The target is a YEATS domain-containing protein from Rotaria, possibly a single domain of the full protein. Its binding site runs along a β-strand near the C-terminus and takes in neighbouring strands, loops and the N-terminal segment.

Target sequence: MSTLTLESRTPIVIIKPILYGNTAKHFGSKRDSDGHTHKWTLYVRSFNNDDMSNYINRIQFRLHETYPNNIRVINQPPFEIEETGWGEFETQIIIFFSDPNEKPVIIYYHLKLFSNDPEVVSGKKPLVNEYYDELLNLIVIFQLP

Starting minibinder, 72 residues: MSEIVEKVRRMLIEEGIIDEDDEELWEKFREIVERLEKYLGDEGIEKVMNILIEAAKKGLSVSLWVPVPRRR

Computed backbone of the complex, before any changes:
Amino acid sequence: MSTLTLESRTPIVIIKPILYGNTAKHFGSKRDSDGHTHKWTLYVRSFNNDDMSNYINRIQFRLHETYPNNIRVINQPPFEIEETGWGEFETQIIIFFSDPNEKPVIIYYHLKLFSNDPEVVSGKKPLVNEYYDELLNLIVIFQLP
Amino acid sequence: MSEIVEKVRRMLIEEGIIDEDDEELWEKFREIVERLEKYLGDEGIEKVMNILIEAAKKGLSVSLWVPVPRRR
Repeated sequence: MSTLTLESRTPIVIIKPILYGNTAKHFGSKRDSDGHTHKWTLYVRSFNNDDMSNYINRIQFRLHETYPNNIRVINQPPFEIEETGWGEFETQIIIFFSDPNEKPVIIYYHLKLFSNDPEVVSGKKPLVNEYYDELLNLIVIFQLP
Repeated sequence: MSEIVEKVRRMLIEEGIIDEDDEELWEKFREIVERLEKYLGDEGIEKVMNILIEAAKKGLSVSLWVPVPRRR
């Protein structure tokens, strides 16, 4: 009763700017035990350094099926995983929000290990591949008379 | 005004979400559609708007996170 006079159909947009991608660094040689050549870190971070745990419950990083326990779950910032490998593949970054009734967002991200930059190829500096995007939360409050 | 913006306005009016002469409420929805245009094509915008409309027809409040478009 008392809330019937409020904005009953007012739409609101909340914007959470993010950066996502990976770093990678060559070992300098091929590792004999598994043939891996690179160490890499896959991540999602806030563009404006806000506390992402206020709106994200967890992030799942889905790796290539050949990785043991290939779905990696991070429950609090920093949302990142560190691994080794030898090849590039498509990952899925699945963002689960604090409200469990909200549908997760899926980001398809292709892991980058290789570059034409001689300093990256030699392992003298890391590769960084990073995208900007915005998580958009649409909120509409509907109240019947 | 873009074609999708006009289509969404018609959808909202036809479903009774806004009145034809309520420019203030329409402006708020228009801002949402125009922001969505930065990230989604027309089909994606319609899908999101249909989710909002279906909730409104049931008298439910809704909060949803917009799908991130797949990069090429």

The binder pairs its own strand with the target's at Leu136 to Val140, while its second and third helices cover the adjoining hydrophobic surface. All structures and binding effects here are model predictions, and experiments might show otherwise. Each candidate mutates the binder and is compared with the baseline, the best design so far.

## Candidate 1

For the variant with Leu60 to Glu and Arg71 to Ile, predicted binding strength shrinks. In the starting design, loop residue Leu60 only grazes the target's Phe142. Arg71, in the tail, hydrogen-bonds to the target's Tyr20 and Tyr132 backbone, rests on Tyr131 and forms a salt bridge with Asp133. Isoleucine cannot supply those polar side-chain contacts, which may matter, but the variant's placement is uncertain.

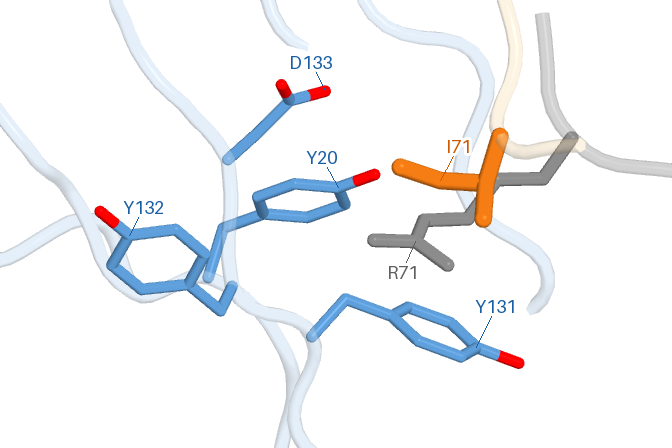
Arg71 to Ile near the target's Tyr20, Tyr131, Tyr132 and Asp133, with the old side chain gray, the new one orange and target residues blue. In every panel, a dashed line is a polar contact in that particular model; the text counts only contacts that most of the models share.

## Candidate 2

Once Arg70 to Glu and Arg71 to Leu are introduced, the modelled interaction weakens sharply. Arg70 ordinarily lies against the target's Tyr108 and pairs with Glu90. Reversing its charge could bring repulsion, while leucine forfeits Arg71's salt bridge. No reliable complex emerges to test either idea.

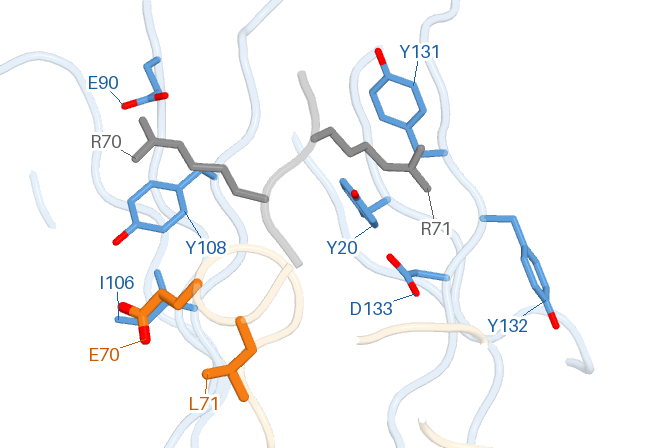
Arg70 to Glu and Arg71 to Leu, laid onto the earlier pose, near the target's Tyr20, Glu90, Tyr108 and Asp133.

## Candidate 3

Phe29 to Leu with Val62 to Phe likely disfavors complex formation strongly. Phe29, in the second helix, normally rests on the target's Pro11, and Val62 pairs backbones with the target's Val140. Leucine may leave a gap, or the new ring may crowd the paired strands, though the binding geometry is unresolved.

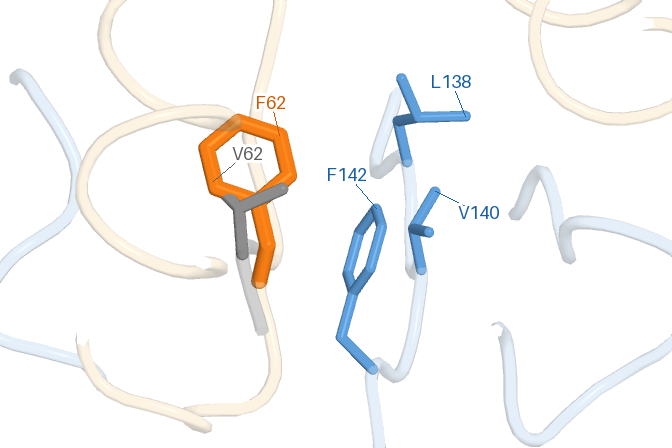
Val62 to Phe beside the target's Leu138, Val140 and Phe142.

## Candidate 4

With Ala56 to Glu and Ser63 to Thr, affinity is estimated to be far below the baseline's. Ala56, in the third helix, meets the target's Phe142, an unpromising neighbour for a carboxylate. Ser63, in the strand, hydrogen-bonds to the target's Glu102 and Asn137; threonine keeps the hydroxyl, but its methyl could disturb that fit. Without a dependable structure, both remain conjectures.

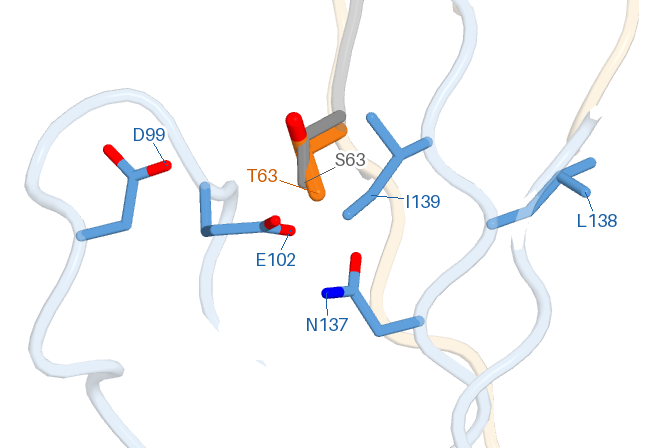
Ser63 to Thr near the target's Asp99, Glu102, Asn137 and Ile139.

## Candidate 5

For the variant with Ile17 to Val and Leu60 to Glu, predicted binding strength grows. Both loop residues keep their roles: Val17's backbone bonds to the target's Arg9, and Glu60 skims Phe142. The binder's Ser63 gains packing against the target's Glu102, but so small a change hardly explains the improvement. Glu60's acceptance here points suspicion at Ile71 in candidate 1. This design becomes the baseline.

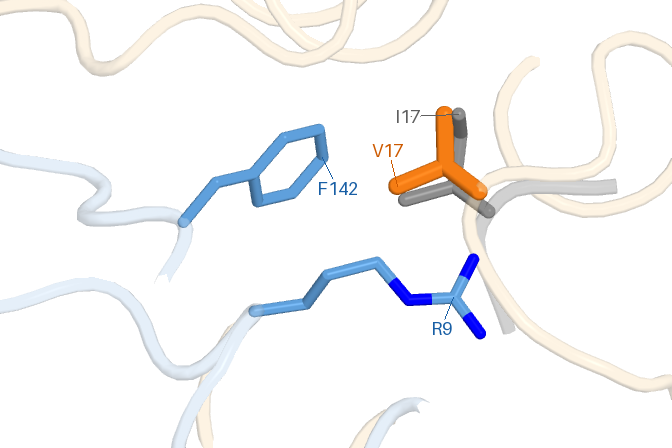
Ile17 to Val near the target's Arg9 and Phe142.

## Candidate 6

Once Val62 to Phe and Trp65 to Phe are introduced, the computed interaction weakens greatly, and no clear docking arrangement remains. In the baseline, Trp65 reaches from the strand to the target's Lys16, Tyr55, Phe97 and Leu135 through Asn137, and hydrogen-bonds to Glu102. Phenylalanine is smaller and lacks the indole NH. However, Phe62, replacing a valine nestled against the target's Val140, also figures in candidate 3 and could be responsible.

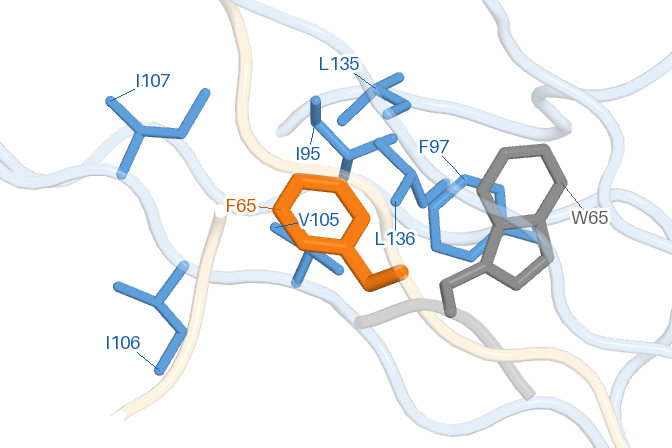
Trp65 to Phe, laid onto the earlier pose, near the target's Phe97, Val105, Leu135 and Leu136.

## Candidate 7

Ile32 to Tyr with Leu64 to Gln likely disfavors complex formation heavily. Ile32, in the second helix, covers the target's Pro11, Val13 and Leu138, and the strand's Leu64 also leans on Leu138. Polar groups, one on a bulky ring, plausibly suit this oily patch poorly, although the variant cannot be placed reliably.

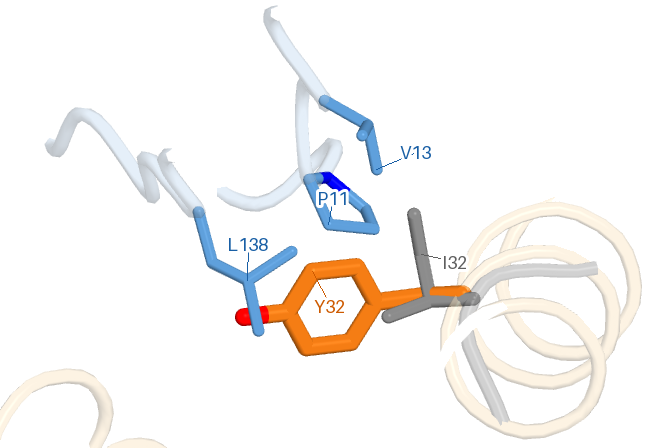
Ile32 to Tyr, laid onto the earlier pose, beside the target's Pro11, Val13 and Leu138.

## Candidate 8

With Leu64 to Val and Pro69 to Gly, affinity is estimated to be far above the baseline's. Val64 gives up side-chain packing on the target's Leu138 but keeps backbone bonds to Asn137 and Leu138. Gly69 bonds through its backbone to the target's Asp133, where proline made no lasting contact.

The binder also shifts. Its Leu25 now meets the target's Leu4, its Lys28 and Phe29 meet Leu6, and its Val17 and Leu25 leave Arg9. Valine favors strands, and glycine frees the backbone and supplies an NH, so either or both may improve strand pairing. This design becomes the baseline.

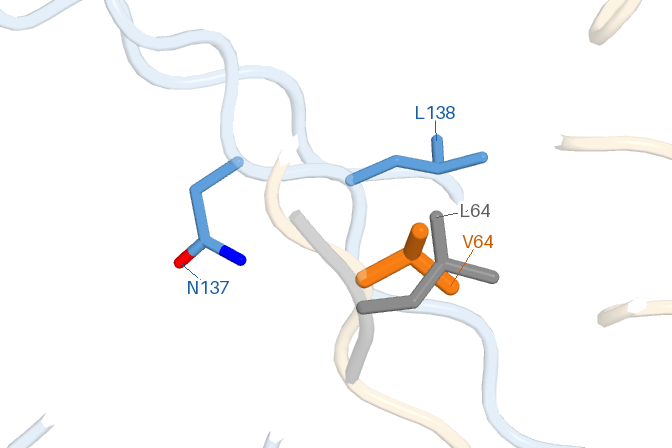
Leu64 to Val beside the target's Asn137 and Leu138.

## Candidate 9

For the variant with Val66 to Leu and Val68 to Asn, predicted binding strength shrinks markedly. In the strand, Leu66 keeps its hold on the target's Leu136 and adds Leu138, but the binder's Leu36 loses both, suggesting that the longer side chain displaces the helix. Just beyond, Asn68 loses valine's backbone pairing and packing with the target's Glu134 and merely brushes Asp133.

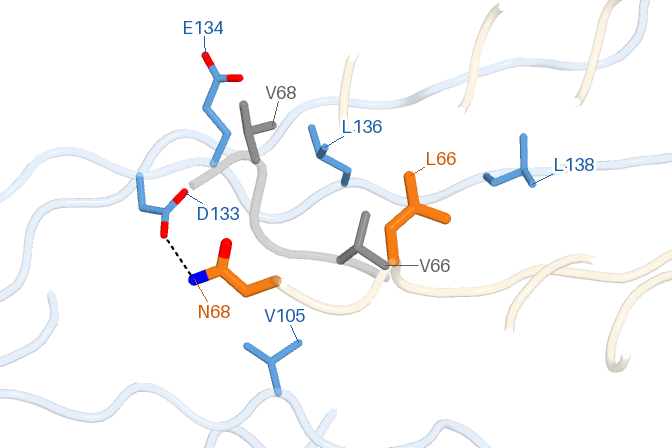
Val66 to Leu and Val68 to Asn near the target's Asp133, Glu134, Leu136 and Leu138.

## Candidate 10

Once Ser63 to Arg and Pro67 to Tyr are introduced, the modelled interaction weakens severely. Both small strand residues have partners on the target: Glu102 and Asn137 for Ser63, Val105 for Pro67. Arginine could in principle pair with Glu102, but either replacement may be too large. The complex is too uncertain to say which.

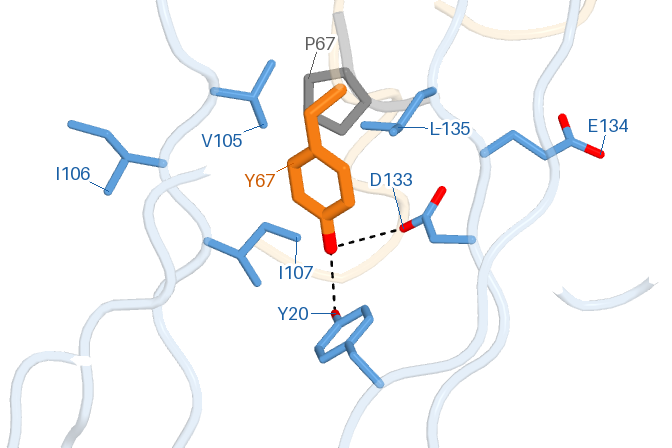
Pro67 to Tyr near the target's Val105, Ile107, Glu134 and Leu135.

## Candidate 11

Ala56 to Tyr with Arg71 to Thr likely disfavors complex formation strongly. Tyr56 extends beyond the target's Phe142 to Arg9, Pro11 and Val140, and bonds to Arg9's backbone. Yet the binder's second helix rearranges, with Leu25 leaving the target's Leu4, and Lys28 and Phe29 leaving Leu6. Thr71 only grazes the target's Tyr20, losing arginine's contacts with Tyr108, Tyr131 and Tyr132. These losses apparently outweigh the gains.

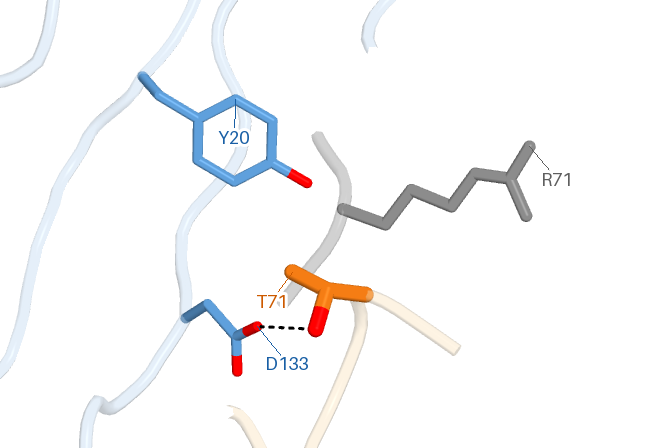
Arg71 to Thr, with the old binder laid onto the new pose, near the target's Tyr20 and Asp133.

## Candidate 12

With Val66 to Thr and Arg71 to Asn, affinity is estimated to be higher than the baseline's. Threonine, shaped much like valine, preserves backbone pairing and packing with the target's Leu136. Asn71 stays on the target's Tyr131 but drops the bonds to Tyr108 and Tyr132, while the binder's Arg70 gains contact with Asp133. The contacts do not clearly explain the gain, though they show that Arg71 is replaceable in this pose. This design becomes the baseline.

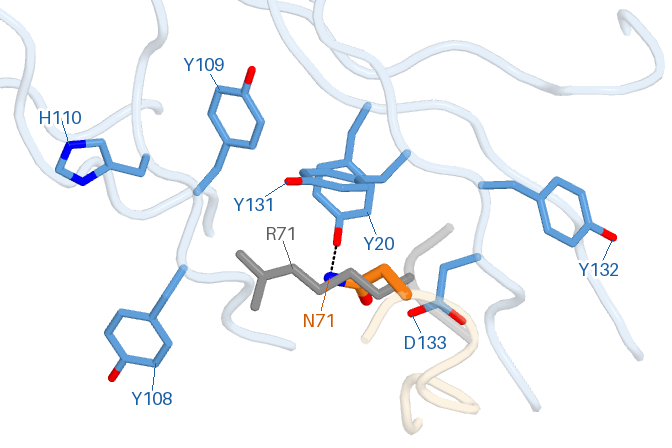
Arg71 to Asn near the target's Tyr108, Tyr131, Tyr132 and Asp133.

## Candidate 13

For the variant with Glu15 to Met and Glu60 to His, predicted binding strength shrinks substantially. Position 15, in the first helix, makes no stable target contact either way, and position 60 still skims the target's Phe142. The binder's Arg35 and Ser61 lose the target's Val13 and Ile141, respectively. Removing two negative charges might matter, but the contacts leave so large a drop unexplained.

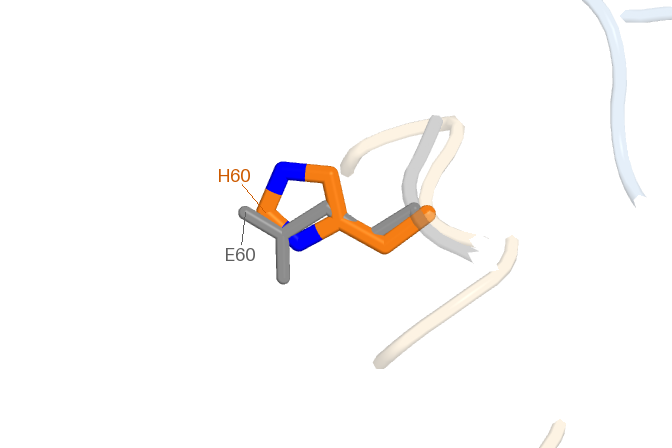
Glu60 to His, with no target residue close enough to be drawn.

## Candidate 14

Once Ala55 to Val and Ser61 to Thr are introduced, the computed interaction weakens considerably. In the third helix, Val55 loses alanine's faint touch on the target's Phe142. Loop residue Ser61 lies against the target's Ile141 and bonds to Phe142's backbone, whereas Thr61 makes only glancing contacts. Added branching may spoil the fit at this end of the strand.

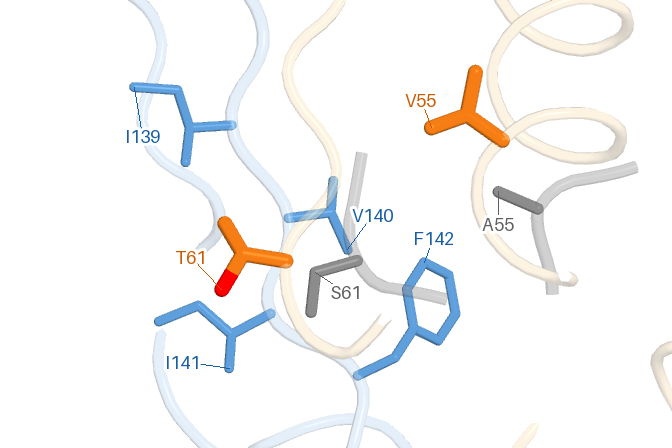
Ala55 to Val and Ser61 to Thr near the target's Ile139, Val140, Ile141 and Phe142.

## Candidate 15

Gly16 to Leu with Leu52 to Trp likely disfavors complex formation greatly. In its loop, Leu16 adds only a light touch on the target's Ser2. Leu52, in the third helix, covers the target's Val140 and Phe142; tryptophan keeps Val140 but trades Phe142 for Arg9 and Pro11. The binder's Phe29 also loses Phe142, and its Ile32 loses Leu138 and Val140, suggesting that the indole disrupts the hydrophobic cluster.

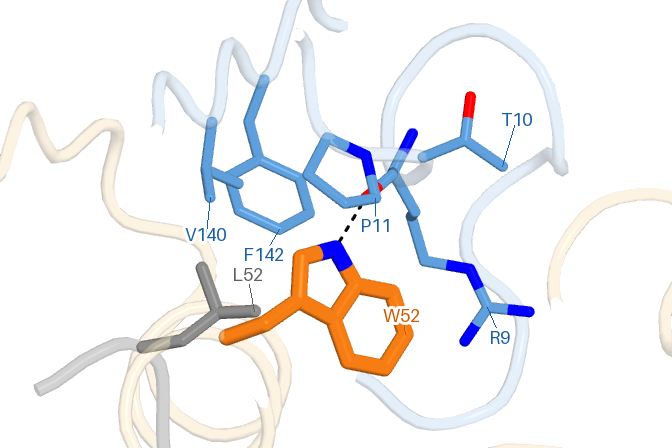
Leu52 to Trp among the target's Arg9, Pro11, Val140 and Phe142.

## Candidate 16

With Tyr39 to Asn and Leu52 to Gln, affinity is estimated to be much lower than the baseline's. Tyr39, in the second helix, normally shields the target's Ile15 and Leu136, as Leu52 does Val140 and Phe142. Polar amides probably cover these surfaces poorly, though no trustworthy arrangement is found.

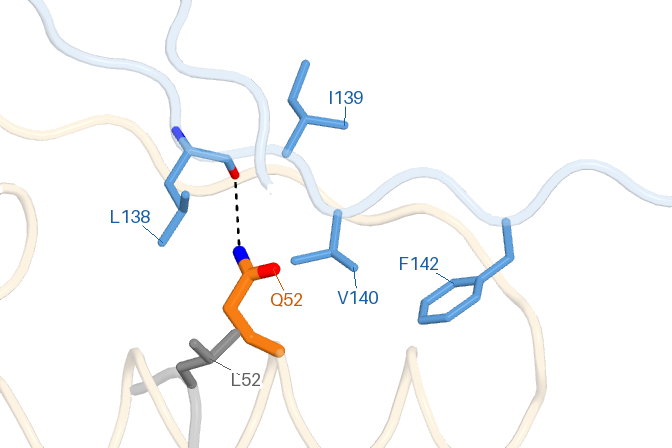
Leu52 to Gln near the target's Leu138, Val140 and Phe142.

## What the predictions favor

Candidate 12 is the best design, with a confidently modelled interface and predicted binding far stronger than the starting design's. It carries Ile17 to Val, Leu60 to Glu, Leu64 to Val, Val66 to Thr, Pro69 to Gly and Arg71 to Asn.

Final sequence: MSEIVEKVRRMLIEEGVIDEDDEELWEKFREIVERLEKYLGDEGIEKVMNILIEAAKKGESVSVWTPVGRNR

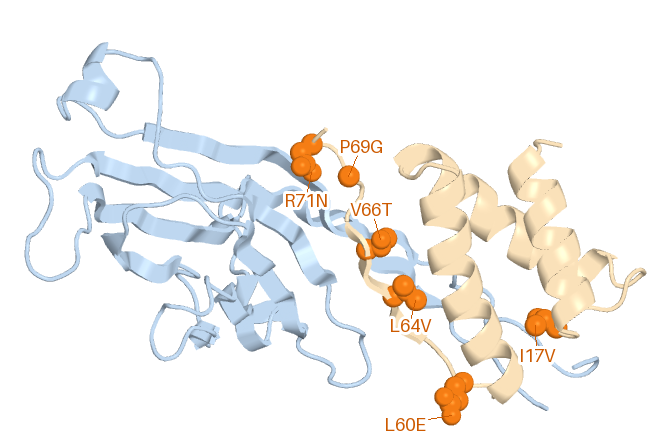
The final complex, with the target pale blue, the binder pale orange and side chains that differ from the start as orange spheres.

Because mutations come in pairs, preferences at single positions remain inferences. The predictions favor a binder whose backbone follows the target's strand from Val140 to Asp133, using compact β-branched residues at 62, 64, 66 and 68 and glycine at 69. Small serines at 61 and 63 provide hydrogen bonds, and Trp65 combines broad packing with a bond to the target's Glu102. In the tail, Arg70 pairs with the target's Glu134, while position 71 accepts polar asparagine.

On the helices, the predictions favor keeping Phe29, Ile32, Leu36, Tyr39, Leu52 and small Ala56 as a fitted hydrophobic cover for the target's Leu136, Leu138, Val140, Phe142 and N-terminal segment. They argue against polar groups in that cover, extra bulk at 52, 56 or along the strand, and reversing Arg70's charge. New contacts are a poor bargain when they displace this packing.